Recognition of a helical surface on an HscB co-chaperone

A helical surface that mixes hydrocarbon with charge poses a problem for a binder, which must cover the nonpolar groups while compensating any polar group it strips of water. Here a 64-residue minibinder faced such a site on a co-chaperone HscB homolog from Betaproteobacteria. All structures and binding outcomes came from prediction, and none was measured.

Target: MTPEFSRNHFELLGLPVSYALDAAALERAYRDLQGRVHPDRFASASEAERRVAMQWAARANEAYRTLRNPVDRARYLLGLKGFDTGEESNTAMPPDFLLQQMEWREAVAQGRADRDEAALEGLRREIHAERGEMQSLLARALGGERNYDAGCSLVRKLRFLDKIEAEIDDALEAMAEGAHGHAMVKGRS

Starting binder: SDSDSSDEDEELAERILRRASRMKDPELFRDFAGAFRRYLEKYREAGGNSDLLERFDAIARRFQ

Modelled complex:
Amino acid sequence: MTPEFSRNHFELLGLPVSYALDAAALERAYRDLQGRVHPDRFASASEAERRVAMQWAARANEAYRTLRNPVDRARYLLGLKGFDTGEESNTAMPPDFLLQQMEWREAVAQGRADRDEAALEGLRREIHAERGEMQSLLARALGGERNYDAGCSLVRKLRFLDKIEAEIDDALEAMAEGAHGHAMVKGRS
Amino acid sequence: SDSDSSDEDEELAERILRRASRMKDPELFRDFAGAFRRYLEKYREAGGNSDLLERFDAIARRFQ
């Protein structure tokens, strides 16, 4: 029996409940399910049948969005195992990671204040490398090791890396805009 | 038996103190102070150097 009384995202798409996921298989399963619940197939169906089909379509969309993103997939899988990643409600943070967070935030602030593009690009490369390492550790933790406490910690850290990378990107875009003398819309990379 | 772990805890506590003493931004300090203080309290309760918590509180007073 699944942790829920209804099918979870993996089961809805006919996929194994596993962090390791074939992206092509995910996309095929999503397309197949959407084809079966398309409104044209229910033109002569009862109101109740159409409502169920629409609910399935919405659930398929949510399942696909969640499982296609590795960090969201990890958070979802951990939830199925009874673990809360605690990104909003968990106030406990490993002190060594808190120190790393502070160092990164101060380095970004300093690079911004000094308008030091090379320093910010170096930080971005460092953050990218850390993300790659943490994603590898996450795959092992949720795979063969089944270390779900470590998985929760890694999800929290990866979310922070998303935030700090966005801050770095914003700073670099502001410097590129000033150098070219023209404003670009927000979100230019 | 756990000398490596105890040494790592002391080093981490000392790093927290060094970092706190160098902080310039009061808002950034307040974001982390609670978590650092909780760690230093646990370190003292586990038999660690109680002087570190007192030093942290002295640093924290500079940001009030």
């Amino acid at each position: 029996m699944t942790p829920e009384f209804s099918r979870n995202h993996f089961e809805l798409l006919g996929l194994p409940v596993s962090y390791a996921l074939d992206a092509a298989a995910l996309e095929r399963a999503y397309r197949d399910l959407q084809g079966r619940v398309h409104p044209d197939r229910f033109a002569s169906a009862s109101e109740a049948e159409r409502r169920v089909a629409m609910q399935w379509a919405a659930r398929a969309n949510e399942a696909y969005r969640t499982l296609r993103n590795p960090v969201d997939r990890a958070r979802y899988l951990l939830g199925l195992k009874g673990f809360d990643t605690g990104e909003e409600s968990n106030t406990a943070m490993p002190p060594d990671f808190l120190l790393q967070q502070m160092e990164w935030r101060e380095a970004v602030a300093q690079g911004r204040a000094d308008r030091d593009e090379a320093a910010l690009e170096g930080l971005r490369r460092e953050i990218h490398a850390e993300r790659g390492e943490m994603q590898s550790l996450l795959a092992r933790a949720l795979g063969g090791e089944r270390n779900y406490d470590a998985g929760c910690s890694l999800v929290r850290k990866l979310r922070f890396l998303d935030k700090i990378e966005a801050e770095i990107d914003d700073a670099l875009e502001a410097m590129a805009e000033g150098a070219h003398g023209h404003a670009m819309v927000k979100g230019r990379s | 038996s756990d000398s490596d772990s105890s040494d790592e805890d002391e080093e981490l506590a000392e790093r927290i103190l060094r970092r706190a003493s160098r902080m310039k931004d009061p808002e950034l300090f307040r974001d982390f102070a609670g978590a650092f203080r909780r760690y230093l309290e646990k370190y003292r309760e586990a038999g660690g150097n109680s002087d570190l918590l007192e030093r942290f509180d002295a640093i924290a007073r500079r940001f009030q």

The site ran from nonpolar Pro95, Leu98, Leu99 and Met102 to polar Arg105, Glu106 and Gln110. The binder met it with two helices and their connecting loop. Below, residues numbered 90 or higher belong to the target, and the rest to the binder. Each trial was compared with the parent sequence, the best design up to that point.

1. M23W and Y39L replaced a loop methionine lying against Met102 and a second-helix tyrosine resting on Pro95. Checked computationally, the pair looked like a downgrade. Trp23 still met Met102, Leu39 reached Pro95 and Leu98, and Ala35 also gained Leu98. These contacts did not explain the loss.

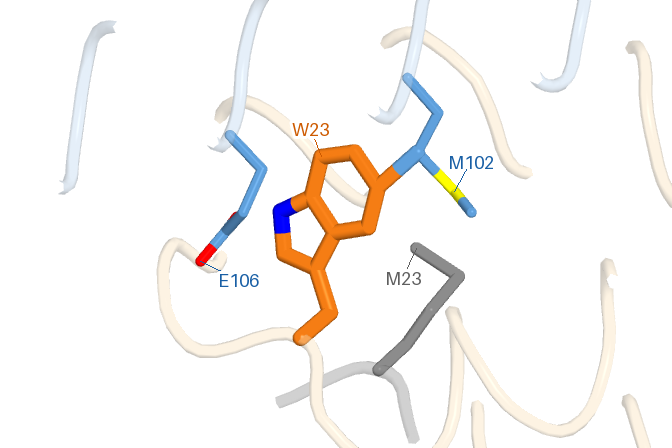
M23W beside target Met102 and Glu106, with the old side chain gray, the new one orange and target residues blue. The close-ups each come from a single predicted structure, whose polar contacts are dashed; only those that persist from model to model count as bonds in the text.

2. R19Y and M23K changed a first-helix arginine, which covered Leu99 and Met102 and paired with Glu106, and the methionine beside Met102. The variant was predicted to be strongly affinity-lowering. No reliable complex emerged. Losing a salt bridge or placing charge against Met102 could have contributed.

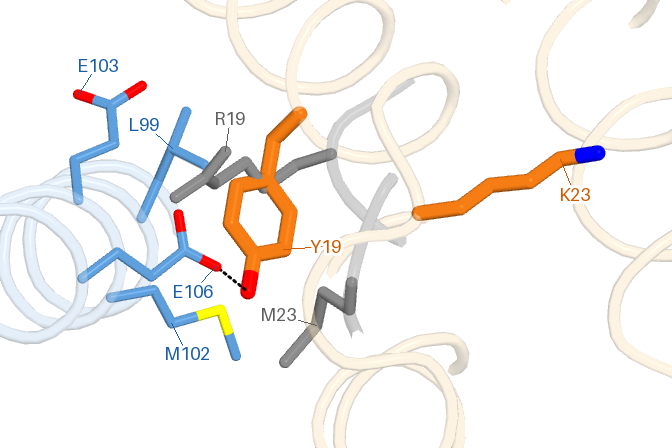
R19Y and M23K with target Leu99, Met102, Glu103 and Glu106.

3. R19P and F36L altered the same arginine and a second-helix phenylalanine spanning Leu98, Leu99 and Met102. Relative to the parent sequence, the variant was a much poorer predicted binder. Its placement was uncertain. Proline probably disturbed the first helix, and leucine offered less surface to the nonpolar patch.

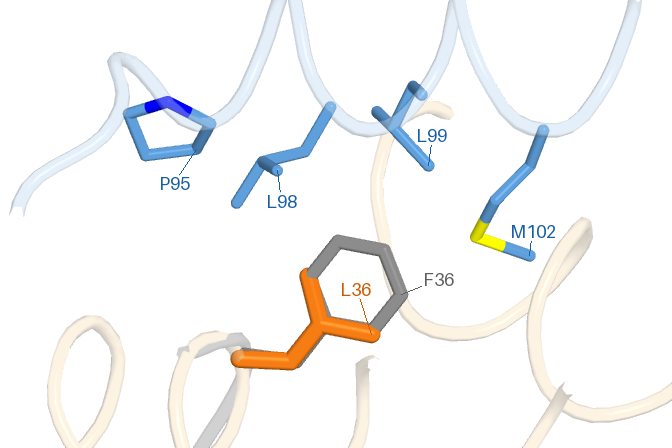
F36L, laid onto the earlier design's pose, with target Pro95, Leu98, Leu99 and Met102.

4. F36Y and R38Q added a hydroxyl to the ring on that patch and replaced a second-helix arginine that grazed Thr91. Modelling suggested poorer binding. No dependable pose resulted, but a hydroxyl may have been costly to bury among leucines and methionine.

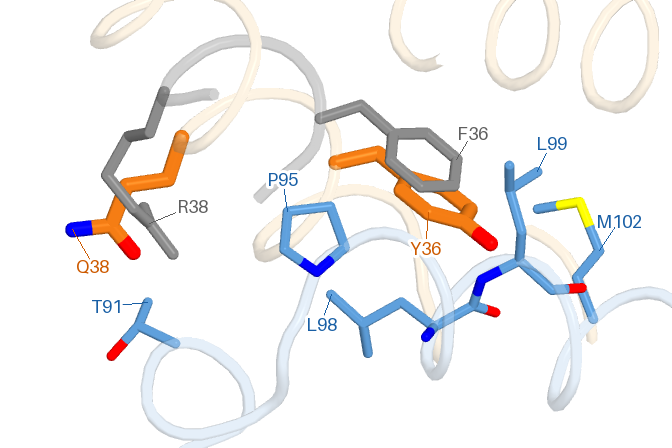
F36Y and R38Q with target Thr91, Pro95, Leu98, Leu99 and Met102.

5. K24R and D25F changed two loop residues without steady target contacts. The predicted binding outlook was positive. Arg24 hydrogen-bonded to Gln110, Phe25 lay across Glu106, Ala109 and Gln110, and Met23 gained Glu106. The loop had apparently extended the interface, and removing a carboxylate near Glu106 may also have helped. Both substitutions were carried forward.

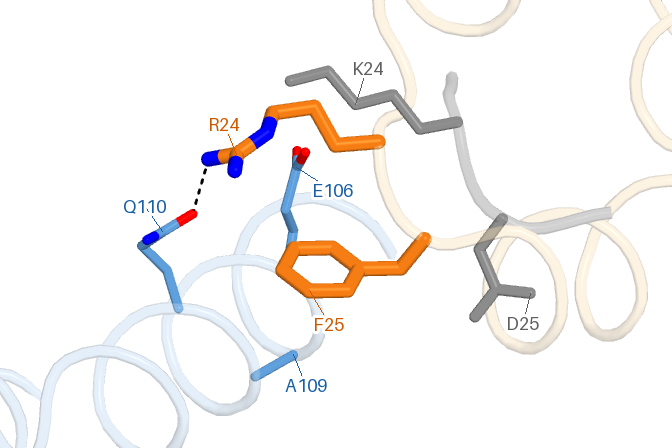
D25F and K24R with target Glu106, Ala109 and Gln110.

6. R19F, F32V and R38L replaced the arginine paired with Glu106, a second-helix ring touching Leu98, Gln101, Met102 and Arg105, and the arginine near Thr91. For predicted binding, the combination was inconsequential. Phe19 covered Leu99, Met102, Glu103 and Glu106 without a salt bridge, Val32 kept only Leu98 and Met102, and Leu38 made no steady contact. Ile16 lost Leu99, while Met23 and Phe36 lost Met102. Packing by Phe19 may have offset these losses. The parent sequence was retained.

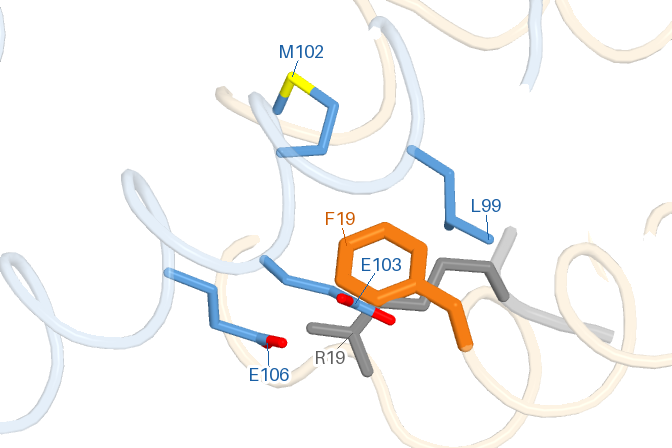
R19F with target Leu99, Met102, Glu103 and Glu106.

7. I16W and F25Q enlarged a first-helix residue touching Leu99 and removed the loop ring from Glu106, Ala109 and Gln110. In silico, this looked like a severe downgrade. Trp16 reached Leu98, Leu99 and Met102, but Phe36 lost the latter two, and Gln25 only brushed Glu106 and Gln110. The indole may have displaced Phe36 while the loop loosened its hold.

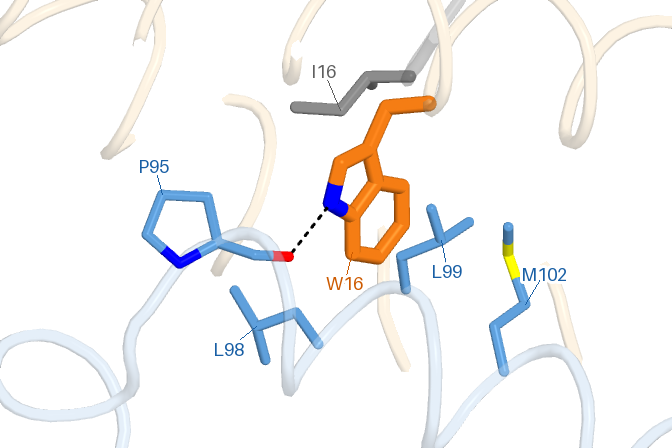
I16W with target Pro95, Leu98, Leu99 and Met102.

8. L12F and L28M replaced a first-helix leucine on Pro95 and Asp96 and a second-helix leucine on Arg105 and Glu106. The variant was computed to be sharply affinity-lowering. Phe12 exchanged Asp96 for Leu99, which Ile16 lost. Met28 kept only Arg105, and Met23 lost Glu106. The larger ring may have crowded its neighbour away from the target.

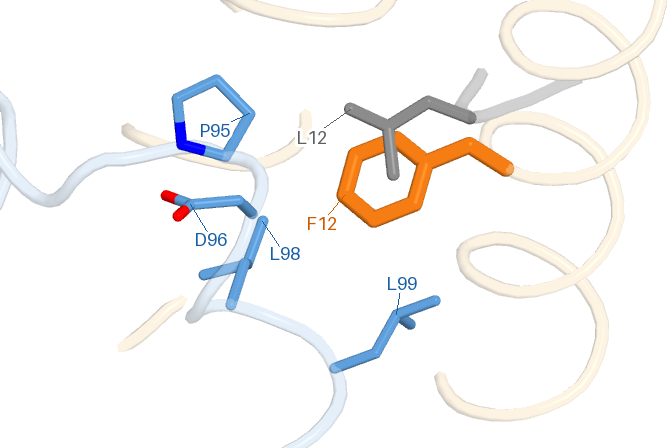
L12F with target Pro95, Asp96, Leu98 and Leu99.

9. F32Y and Y39F added a hydroxyl to the ring against Leu98, Gln101, Met102 and Arg105, and removed one from the ring on Pro95. Against the parent sequence, this made a better predicted binder. Both rings kept their packing, and Tyr32 gained hydrogen bonds to Gln101 and Arg105. The hydroxyl plausibly suited this border between nonpolar and polar surface, although Phe39 may have shared the credit. Both substitutions were kept.

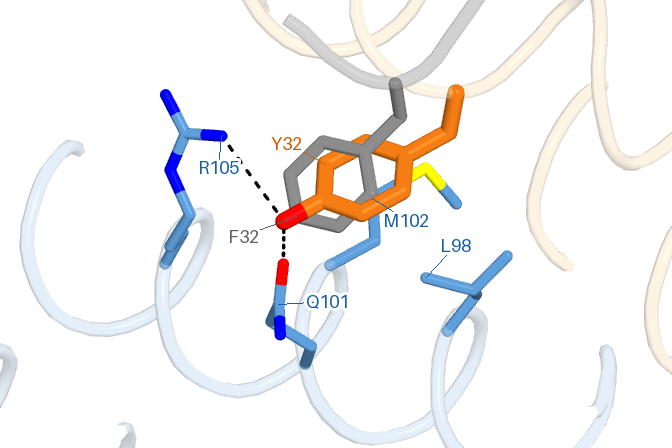
F32Y with target Leu98, Gln101, Met102 and Arg105.

10. F25Q and F29E replaced the loop ring over Glu106, Ala109 and Gln110 and a second-helix ring at the edge of Met102. The calculation suggested far poorer binding. The complex could not be placed reliably. Glutamine probably covered the target less well, and glutamate may have disrupted the binder's own packing.

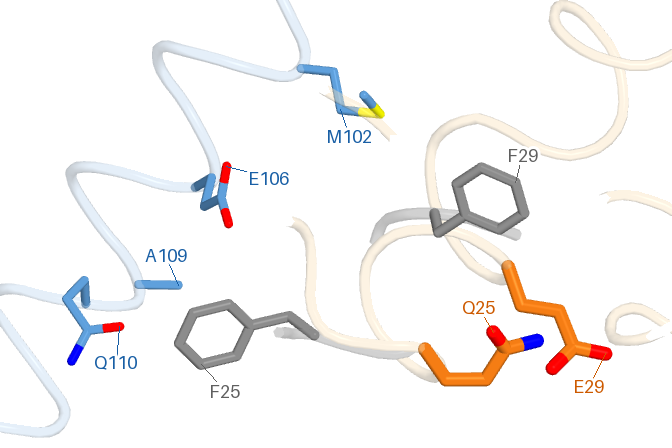
F25Q and F29E, laid onto the earlier design's pose, with target Met102, Glu106, Ala109 and Gln110.

11. Y32F and F36Y moved a hydroxyl from the ring bonded to Gln101 and Arg105 to the ring on Leu98, Leu99 and Met102. The modelled outlook for binding was strongly negative. Phe32 lost both hydrogen bonds and its Leu98 contact. Tyr36 kept its packing and bonded to the backbone of Leu98 and Leu99. Such bonds may have repaid little of the cost of burial, since helical backbone groups usually have partners already.

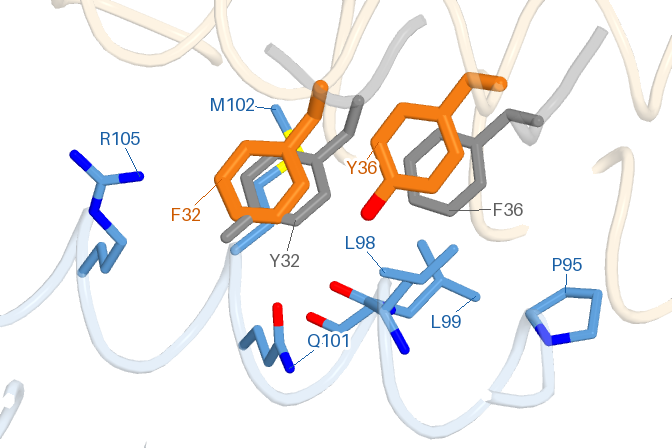
Y32F and F36Y with target Pro95, Leu98, Leu99, Gln101, Met102 and Arg105.

12. F25I, Y32F and F39K changed the loop ring over Ala109, the tyrosine bonded to Gln101 and Arg105, and the ring on Pro95. For predicted binding, the set was very harmful. No trustworthy pose remained. The loss of two rings and a hydroxyl, with new charge near Pro95, may have weakened several contacts at once.

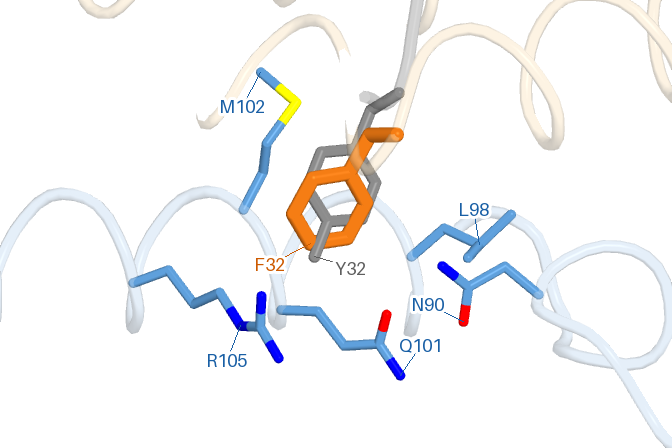
Y32F with target Asn90, Leu98, Gln101, Met102 and Arg105.

13. D4E, F25H and L28V changed a first-helix residue without steady contacts, the loop ring on Glu106, Ala109 and Gln110, and the leucine on Arg105 and Glu106. Checked by computation, the variant looked like an upgrade. His25 lay against Glu106 and Ala109, with a backbone hydrogen bond to Glu106 and another hydrogen bond to Gln110. Val28 met Met102 and Arg105, and Glu4 remained unengaged. The Arg19–Glu106 salt bridge and Tyr32–Arg105 hydrogen bond were lost. A flat yet polar imidazole plausibly suited this end of the site, though its effect was not isolated. All three substitutions entered the parent sequence.

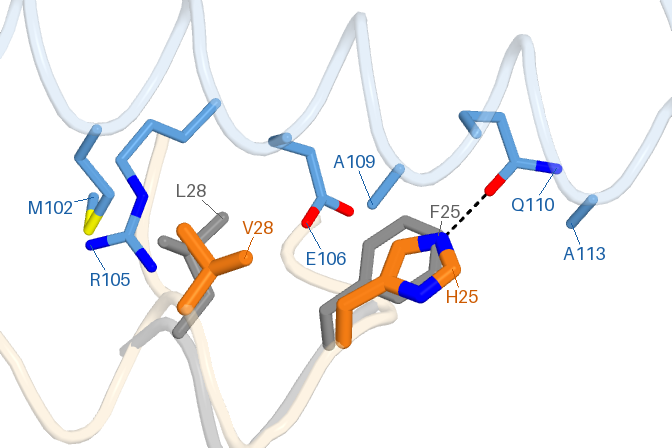
F25H and L28V with target Met102, Arg105, Glu106, Ala109, Gln110 and Ala113.

14. R22E and F29M replaced a first-helix arginine and a second-helix ring that lightly touched Glu106 and Met102, respectively. The variant was predicted to be affinity-lowering. Both contacts stayed marginal and offered no explanation. Repulsion from the acidic target surface or looser packing within the binder was possible.

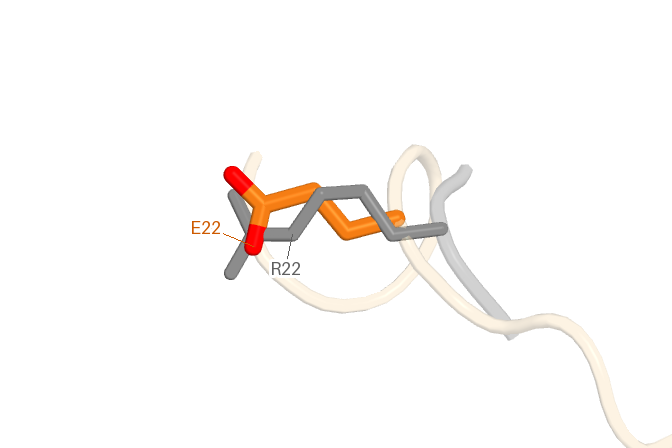
R22E, with no target residue near enough to be drawn.

15. H25R and Y32V replaced the histidine bonded to Glu106 and Gln110 and the tyrosine bonded to Gln101. Compared with the parent sequence, the variant was expected to bind far more poorly. No credible pose was found. Valine had been tolerated at position 32 in trial 6, so the loss may have reflected Arg25, the missing tyrosine hydroxyl, or both.

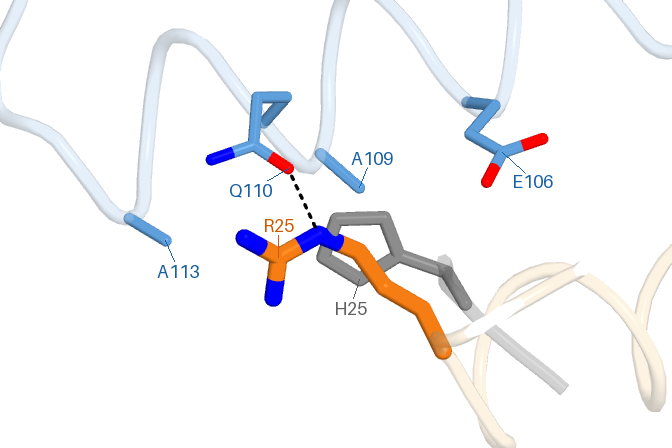
H25R with target Glu106, Ala109, Gln110 and Ala113.

The best design came from trial 13 and differed from the start by D4E, K24R, D25H, L28V, F32Y and Y39F. It was predicted to bind far better, with a confidently modelled interface.

Final binder: SDSESSDEDEELAERILRRASRMRHPEVFRDYAGAFRRFLEKYREAGGNSDLLERFDAIARRFQ

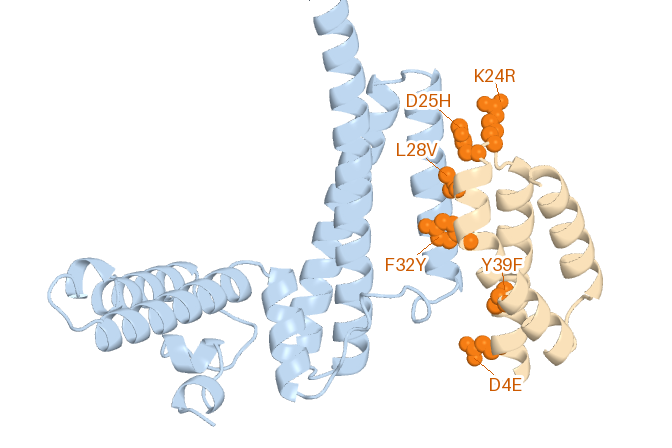
The final complex, with the target pale blue, the binder pale orange and side chains differing from the start as orange spheres.

Because substitutions came in groups, preferences at single positions remained inferences. Over the nonpolar patch, the predictions favored Leu12 and Phe39 on Pro95, Ile16 on Leu99, Phe36 across Leu98, Leu99 and Met102, and Met23 on Met102. Arg15 and Arg19 also covered Leu99, with Arg19 now paired to Glu103, although a variant with phenylalanine at 19 was tolerated.

Toward the polar end, they favored packing combined with hydrogen bonding: Tyr32 at Gln101, compact Val28 and acidic Asp31 at Arg105, and Arg24 with a ring at 25, best seen with histidine, along Glu106, Ala109 and Gln110. They argued against extra bulk at 12 or 16, proline in the first helix, a hydroxyl at 36, charge at 23 or 39, and loss of the ring at 25, 29, 36 or 39.